The target is a GLUG domain-containing protein from a marine sediment metagenome.

Target sequence: MIPRLKRIKKRELTGDCSGLYGLHDGIHGLCTGAYGNCTHIFGDITHITGCVDGLCGGISGLKDCVTGVIGRATGISGPCTGLQGDFDDCRISEEQRNFGISISELIER

Starting nanobody, numbered sequentially along its chain: QVQLVESGGGSVQAGGSLRLSCAASGNTSGIYKMGWFRQGPGKEREGVASIDTGSGSTYYTDSVKGRFTISQDNAKNTIYLQMNSLKPEDTAMYFCAGVDLYRVGYDPKSYFNYWGRGTQVTVSS

Computed backbone of the complex, before any changes:
């Protein structure tokens, strides 16, 4: 067996985190204004507010109110206020996630 | 903060090879993905290759598959881009970029939050 796991320097959740529940060891930053089940998300929560239920993956690129948006957020960036839907229905390729894609490209015309 | 410094750019004839390096310094413990982007004359910046620093999984844009290889040396916090069979269309400024679990810069158009200054690659026919 080969030890390949690295310890990560932990960063703290700050602010009013009383509305978050579930396993939140994957998230950090200022949590004030966010609520819901954070078990499946990771990254910096500082820039989002609203309900995180149904989101999974890396949320660090998301901004503003995420209420109504669900699915795998890894590789996606941009403002979520006023949007509704499931990132998983957008058929985002792994290449798009690996190089980053703006929410503006995911909005129906 | 994290700083990324690219090296290895230059001029070569078509069919030639170059190896780019990107050294990361500072608080790098949270970086989980690094990659290479490029911007050619009059074009938008595009992704070239990326690597998940933990798993070693790699991705390539279609135009470079089979010609470019991304690799890493985690002991040196450095990634490389081996560029073979270079074409004039590969001429661009090449940028190293990184994603940090703990400090993602806020820009709705930039999922990668750390960027190098770039290194020029010029391929003459």
């Amino acid at each position: 067996m080969i030890p390949r796991l690295k310890r990560i320097k932990k960063r703290e959740l700050t602010g009013d985190c009383s509305g978050l529940y579930g396993l939140h060891d994957g998230i950090h930053g200022l949590c004030t204004g966010a609520y819901g089940n954070c078990t499946h998300i990771f990254g910096d929560i500082t820039h989002i507010t609203g309900c995180v239920d149904g989101l999974c993956g890396g949320i660090s690129g998301l901004k503003d109110c995420v209420t109504g948006v669900i699915g795998r957020a890894t590789g996606i960036s941009g403002p979520c206020t006023g949007l509704q839907g499931d990132f998983d229905d957008c058929r985002i390729s792994e290449e798009q996630r690996n190089f980053g894609i703006s929410i503006s490209e995911l909005i129906e015309r | 903060q994290v700083q990324l410094v690219e090296s290895g750019g230059g001029s070569v004839q078509a069919g030639g090879s170059l190896r780019l390096s990107c050294a990361a310094s500072g608080n790098t413990s949270g970086i989980y993905k690094m990659g290479w982007f490029r911007q050619g004359p009059g074009k938008e910046r595009e992704g070239v290759a990326s690597i998940d620093t933990g798993s070693g999984s790699t991705y390539y844009t279609d135009s470079v598959k089979g010609r470019f290889t991304i690799s890493q040396d985690n002991a040196k916090n450095t990634i490389y881009l081996q560029m073979n069979s270079l074409k004039p269309e590969d001429t661009a400024m090449y940028f190293c970029a990184g994603v940090d679990l703990y400090r993602v810069g806020y820009d709705p158009k930039s999922y990668f939050n750390y960027w190098g200054r770039g290194t020029q690659v010029t391929v003459s026919s």

Every structure and binding outcome here is predicted, not measured.

Trial 1: What is the impact of F112L? The nanobody's Phe112 lies in CDR3 and has no assignable contacts, since the starting design has no reliable pose.

Result: Predicted binding decreases. The leucine variant also lacks a reliable pose, so contacts cannot explain the drop. The starting design remains the current lead.

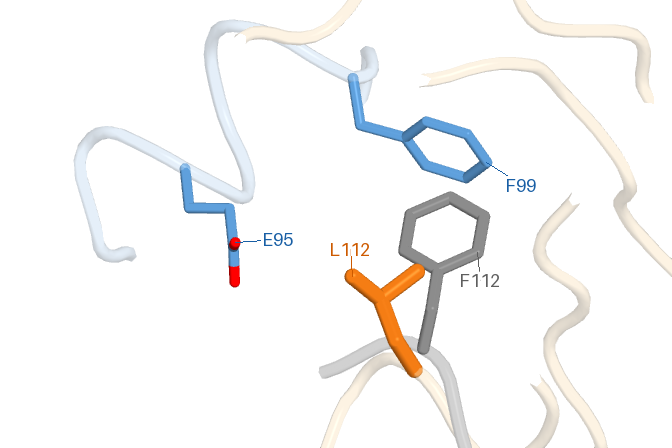
F112L near target Glu95 and Phe99, with the old binder overlaid on the new pose (old side chain gray, new orange, target blue). Each close-up shows one of several predicted models, with close polar atoms joined by dashes; the text counts only contacts that most of the models share.

Trial 2: Is Y59F/V104G/G105S/P108G predicted to bind more strongly? Tyr59 lies in CDR2 and the others in CDR3, all without defined contacts.

Result: Yes, it appears stronger and becomes the current lead. A confident pose emerges, with Phe59 against the target's helical Glu95, Asn98 and Phe99. The Gly104 backbone hydrogen-bonds to target Asp44, Ser105 pairs backbones with target Ser60, and Gly108 grazes target Gly78 and Ser102. The glycines may help CDR3 fit, though this trial cannot apportion credit.

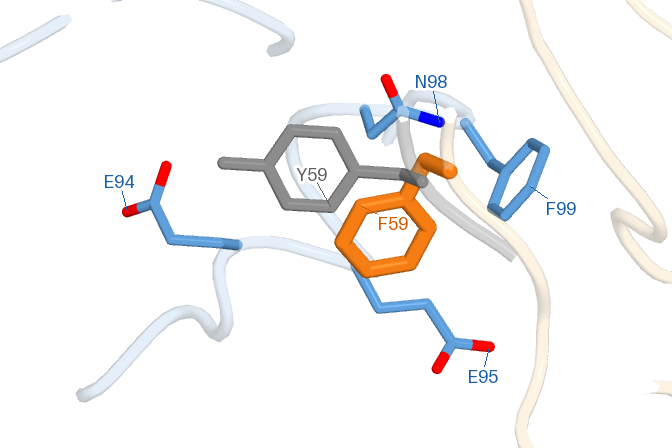
Y59F beside target Glu94, Glu95, Asn98 and Phe99.

Trial 3: Should F59Y be avoided? It restores tyrosine where Phe59 meets target Glu95, Asn98 and Phe99.

Result: Yes, predicted binding drops, and the pose becomes uncertain. Only a hydroxyl is added, suggesting that this patch prefers a wholly nonpolar ring. Phe59 stays.

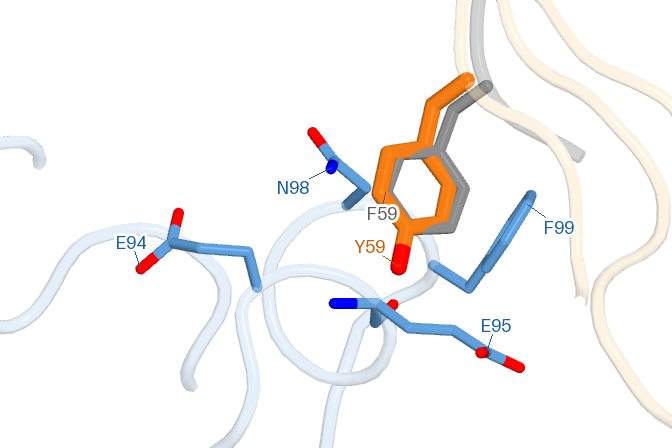
F59Y beside target Glu94, Glu95, Asn98 and Phe99.

Trial 4: How does F59W/Y102W/S110T affect binding? Phe59 rests on the target helix, while in CDR3 Tyr102 lies against target Arg11 and His28, and Ser110 brushes target Ser77.

Result: Predicted binding falls sharply, leaving no dependable pose. Either tryptophan may be too bulky, but no single mutation can be blamed.

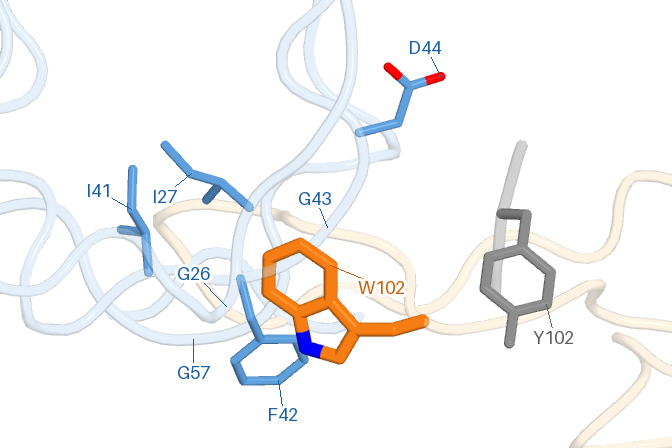
Y102W overlaid on the earlier pose, near target Ile27, Phe42 and Asp44.

Trial 5: Is S50D/Y106F/Y111N/F112N expected to bind more strongly? Ser50 in CDR2 hydrogen-bonds to target Asn98, and Tyr106 in CDR3 to target His47 and, through its backbone, Lys63. Tyr111 covers target Gly75 and Gly100, and Phe112 meets target Phe99.

Result: No, it appears far weaker, with no trustworthy pose. Losing two aromatic rings and the Tyr106 hydroxyl while adding a charge near the helix could all contribute.

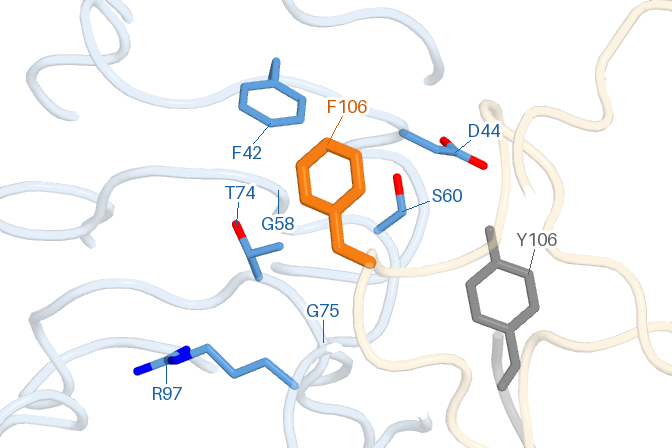
Y106F overlaid on the earlier pose, near target Asp44, Ser60 and Arg97.

Trial 6: Should S50A/F59R/Y102E/Y111F be avoided? Ser50 and Phe59 engage the target helix, Tyr102 touches target Arg11 and His28, and Tyr111 covers target Gly75 and Gly100.

Result: Yes, modelled binding drops steeply and the pose is unresolved. Alanine cannot keep serine's hydrogen bond, and charged side chains replace two packing rings, either of which might be costly.

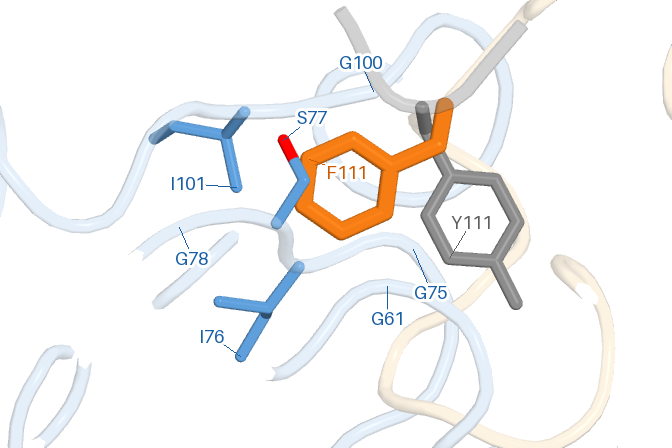
Y111F overlaid on the earlier pose, near target Gly61, Gly75, Ser77 and Gly100.

Trial 7: What does S50V/Y111N/F112S do to binding? The existing residues contact target Asn98, the Gly75 and Gly100 pair, and Phe99, respectively.

Result: Predicted binding decreases, and no convincing pose remains. Valine has no hydroxyl, and small polar side chains probably cover the target's glycines and Phe99 less well than rings do.

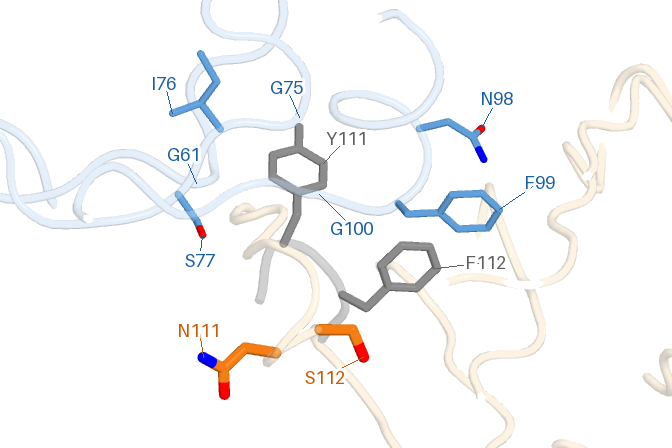
Y111N/F112S overlaid on the earlier pose, near target Gly75, Phe99 and Gly100.

Trial 8: Is K33H/Y102L/S105N predicted to bind more strongly? Lys33 in CDR1 hydrogen-bonds to target Asn98, including its backbone. Tyr102 touches target Arg11 and His28, and Ser105 pairs backbones with target Ser60.

Result: No, it appears weaker and cannot be placed confidently. Histidine may lack lysine's reach to Asn98, although the other mutations could matter as much.

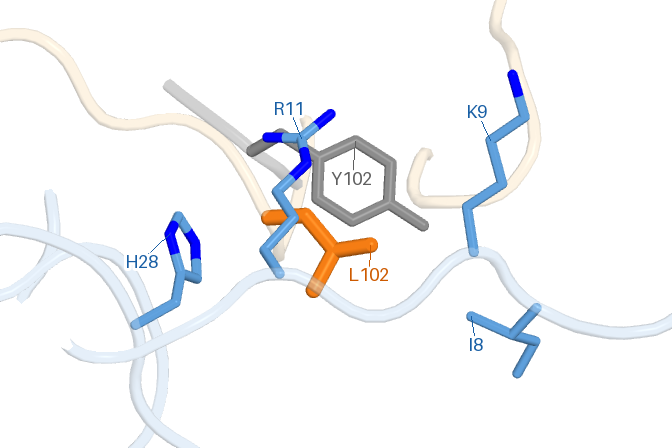
Y102L near target Ile8, Lys9, Arg11 and His28.

Trial 9: Should L101M/Y102I/G108I/Y111G be avoided? In CDR3, Leu101 skims target His28, and Tyr102 rests on it and Arg11. Gly108 grazes target Gly78 and Ser102, while Tyr111 covers target Gly75 and Gly100.

Result: Yes, computed binding drops, without a settled pose. Removing both tyrosine rings plausibly sacrifices packing surface.

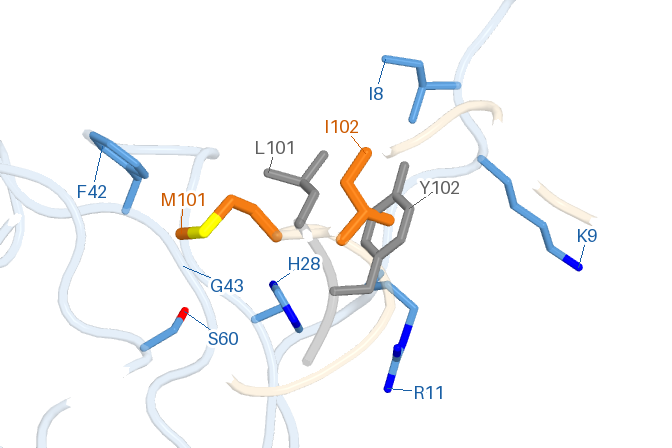
L101M/Y102I near target Arg11, His28 and Phe42.

Trial 10: What is the impact of Y102R/G104D/G108F? Tyr102 contacts target Arg11 and His28, the Gly104 backbone bonds to target Asp44, and Gly108 makes only glancing contacts.

Result: Predicted binding is essentially unaffected, so the current lead stays. Phe108 packs against target His47, Gly61, Leu62 and Lys63, and its backbone bonds to Ser77. However, Arg102 sits near the like-charged target Arg11, Asp104 holds no stable contact, and the nanobody's Ser105 and Tyr106 lose interactions. Gains and losses may cancel.

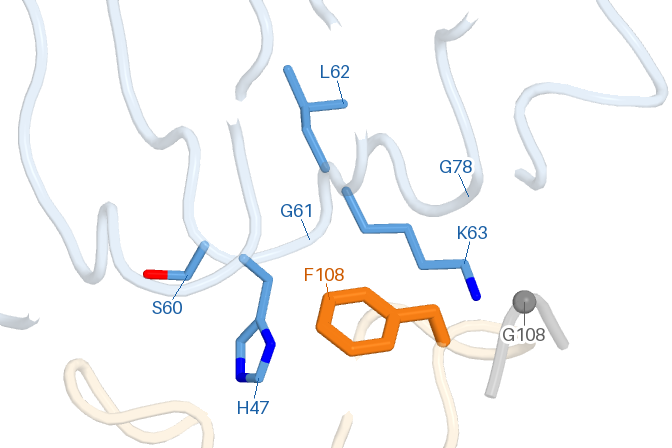
G108F beside target His47, Gly61, Leu62 and Lys63.

Trial 11: Is F112P expected to bind more strongly? Phe112 currently leans on target Phe99.

Result: No, it appears much weaker, and the pose is no longer reliable. Proline removes the aromatic pairing and constrains the backbone, either of which could unseat CDR3.

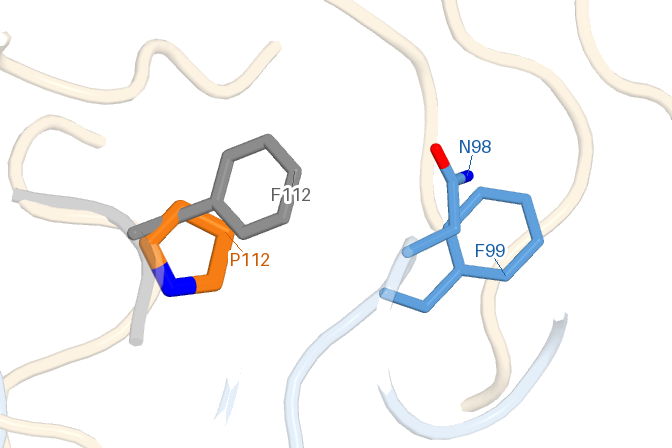
F112P overlaid on the earlier pose, near target Asn98 and Phe99.

Trial 12: Should N113D be avoided? Asn113, near the end of CDR3, makes no lasting target contact.

Result: No, it greatly boosts predicted binding, and the variant becomes the current lead. Asp113 has no lasting contact either. Elsewhere, Lys33 gains packing on target Asn98, and Arg103 gains packing and a backbone hydrogen bond with target Asp44. Backbone bonds from Ser105 to target Ser60 and from Tyr106 to target Lys63 disappear. The effect seems indirect, perhaps through the loop's shape or charge.

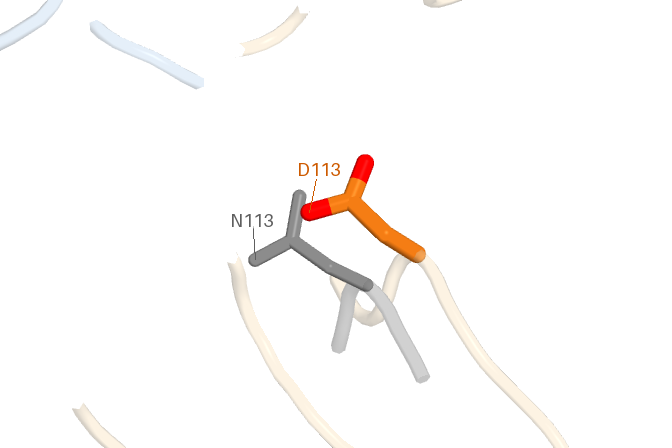
N113D, with no target residue close enough to draw.

Trial 13: How does D107E/G108A/Y111D/F112L affect binding? Asp107 brushes target Lys63, and Gly108 brushes target Lys63, Ser77 and Gly78. Tyr111 now spans target Gly61, Gly75, Ser77 and Gly100, while Phe112 meets target Phe99.

Result: Predicted binding decreases greatly, with no credible pose. Losing the two neighboring rings is a likely cause, though it is not isolated here.

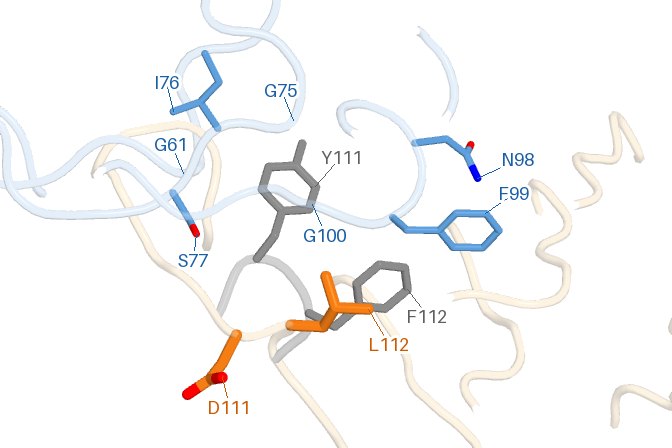
Y111D/F112L overlaid on the earlier pose, near target Gly75, Ser77, Phe99 and Gly100.

Trial 14: Is G108S predicted to bind more strongly? Gly108 lightly touches target Lys63, Ser77 and Gly78.

Result: No, it appears weaker, so glycine stays. Ser108 keeps no stable contact. Tyr102 and Tyr106 gain packing on target Lys9 and Lys63, respectively, but hydrogen bonds from Arg103 to target His47 and from Tyr106 to target Gly61 vanish. Glycine's flexibility may help seat the loop. Simple crowding is less likely, since Phe108 was accommodated in trial 10.

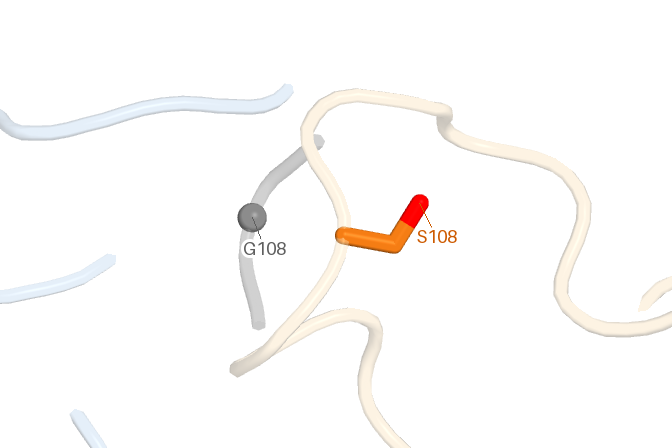
G108S with the old binder overlaid on the new pose and no target residue close enough to draw.

Trial 15: Should D52N/S55D/L101K be avoided? Asp52 and Ser55 in CDR2 have no persistent target contacts. Leu101 packs against target Arg11 and His28, and its backbone bonds to His28.

Result: No, it boosts predicted binding, and the variant becomes the current lead. Asn52 and Asp55 likewise lack stable contacts. Lys101 keeps both His28 interactions but leaves Arg11, and Gly108 gains a backbone pairing with target Gly78. That bond may help, but which mutation is responsible is unclear.

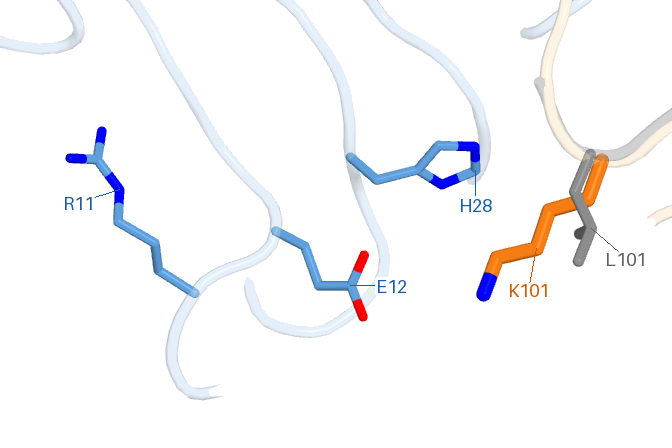
L101K near target Arg11, Glu12 and His28.

Trial 16: What is the impact of K101P/R103Y/D107N/F112Y? Lys101 holds target His28, while Arg103 hydrogen-bonds to target Asp44, His47 and Ser60. Asp107 skims target Lys63, and Phe112 meets target Phe99.

Result: Predicted binding decreases sharply, and the pose shifts. Pro101 moves onto target Phe42, and Tyr103 onto target Ile8, Lys9 and Arg11. Asn107 has no stable partner, while Tyr112 contacts target Asn98 and Phe99. Tyr102 leaves target His28, and the backbone bonds from Gly104 to target His47 and Gly108 to target Gly78 break. The new contacts apparently cannot replace that network.

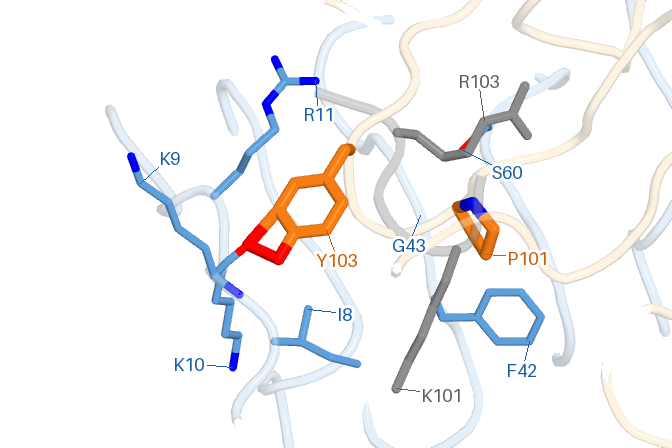
K101P/R103Y near target Lys9, Arg11 and Phe42, with the old binder overlaid on the new pose.

Trial 17: Is R103K/G104H/Y106Q expected to bind more strongly? Arg103 engages target Asp44, His47 and Ser60, the Gly104 backbone bonds to His47, and Tyr106 rests on target His47 and Gly61, hydrogen-bonding to the latter.

Result: No, it appears far weaker. Lys103 has no lasting contact, His104 packs on target Asp44 and His47, and Gln106 makes a backbone bond to target Lys63. Gly108 loses its bond to target Gly78. Positive charge alone may not substitute for arginine's broad hydrogen-bonding group, though the other mutations share suspicion.

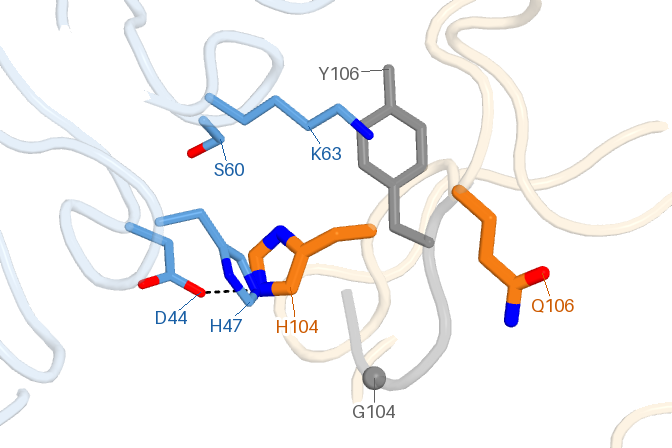
G104H/Y106Q near target Asp44, His47, Ser60 and Lys63, with the old binder overlaid on the new pose.

The best design comes from trial 15 and carries D52N/S55D/Y59F/L101K/V104G/G105S/P108G/N113D. It has a confident modelled interface and is predicted to bind far better than the start.

Final sequence: QVQLVESGGGSVQAGGSLRLSCAASGNTSGIYKMGWFRQGPGKEREGVASINTGDGSTFYTDSVKGRFTISQDNAKNTIYLQMNSLKPEDTAMYFCAGVDKYRGSYDGKSYFDYWGRGTQVTVSS

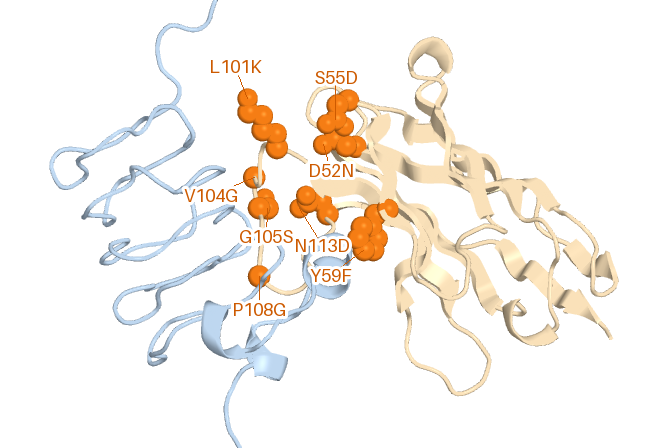
The final complex, with the target pale blue, the nanobody pale orange and mutated side chains as orange spheres.

What does this target want from a binder? At its helix, the predictions favor phenylalanines at nanobody positions 59 and 112, joined by framework Phe37, around target Phe99. Lys33 and Ser50 supply hydrogen bonds to target Asn98. Framework Thr61 bonds to target Glu95, although Asp62 puts a like charge nearby.

Along the target's loops, the predictions favor Lys101 and Tyr102 against His28, Arg103 reaching Asp44, His47 and Ser60, and flat tyrosine rings at 106 and 111 over the glycine-rich surface. Glycines at 104 and 108 offer backbone bonds, and Asp113 helps without a direct contact. Single mutations argue against Tyr59, Pro112 or Leu112, and Ser108. Combined mutations suggest, less firmly, avoiding changes that strip the CDR3 rings or replace Arg103.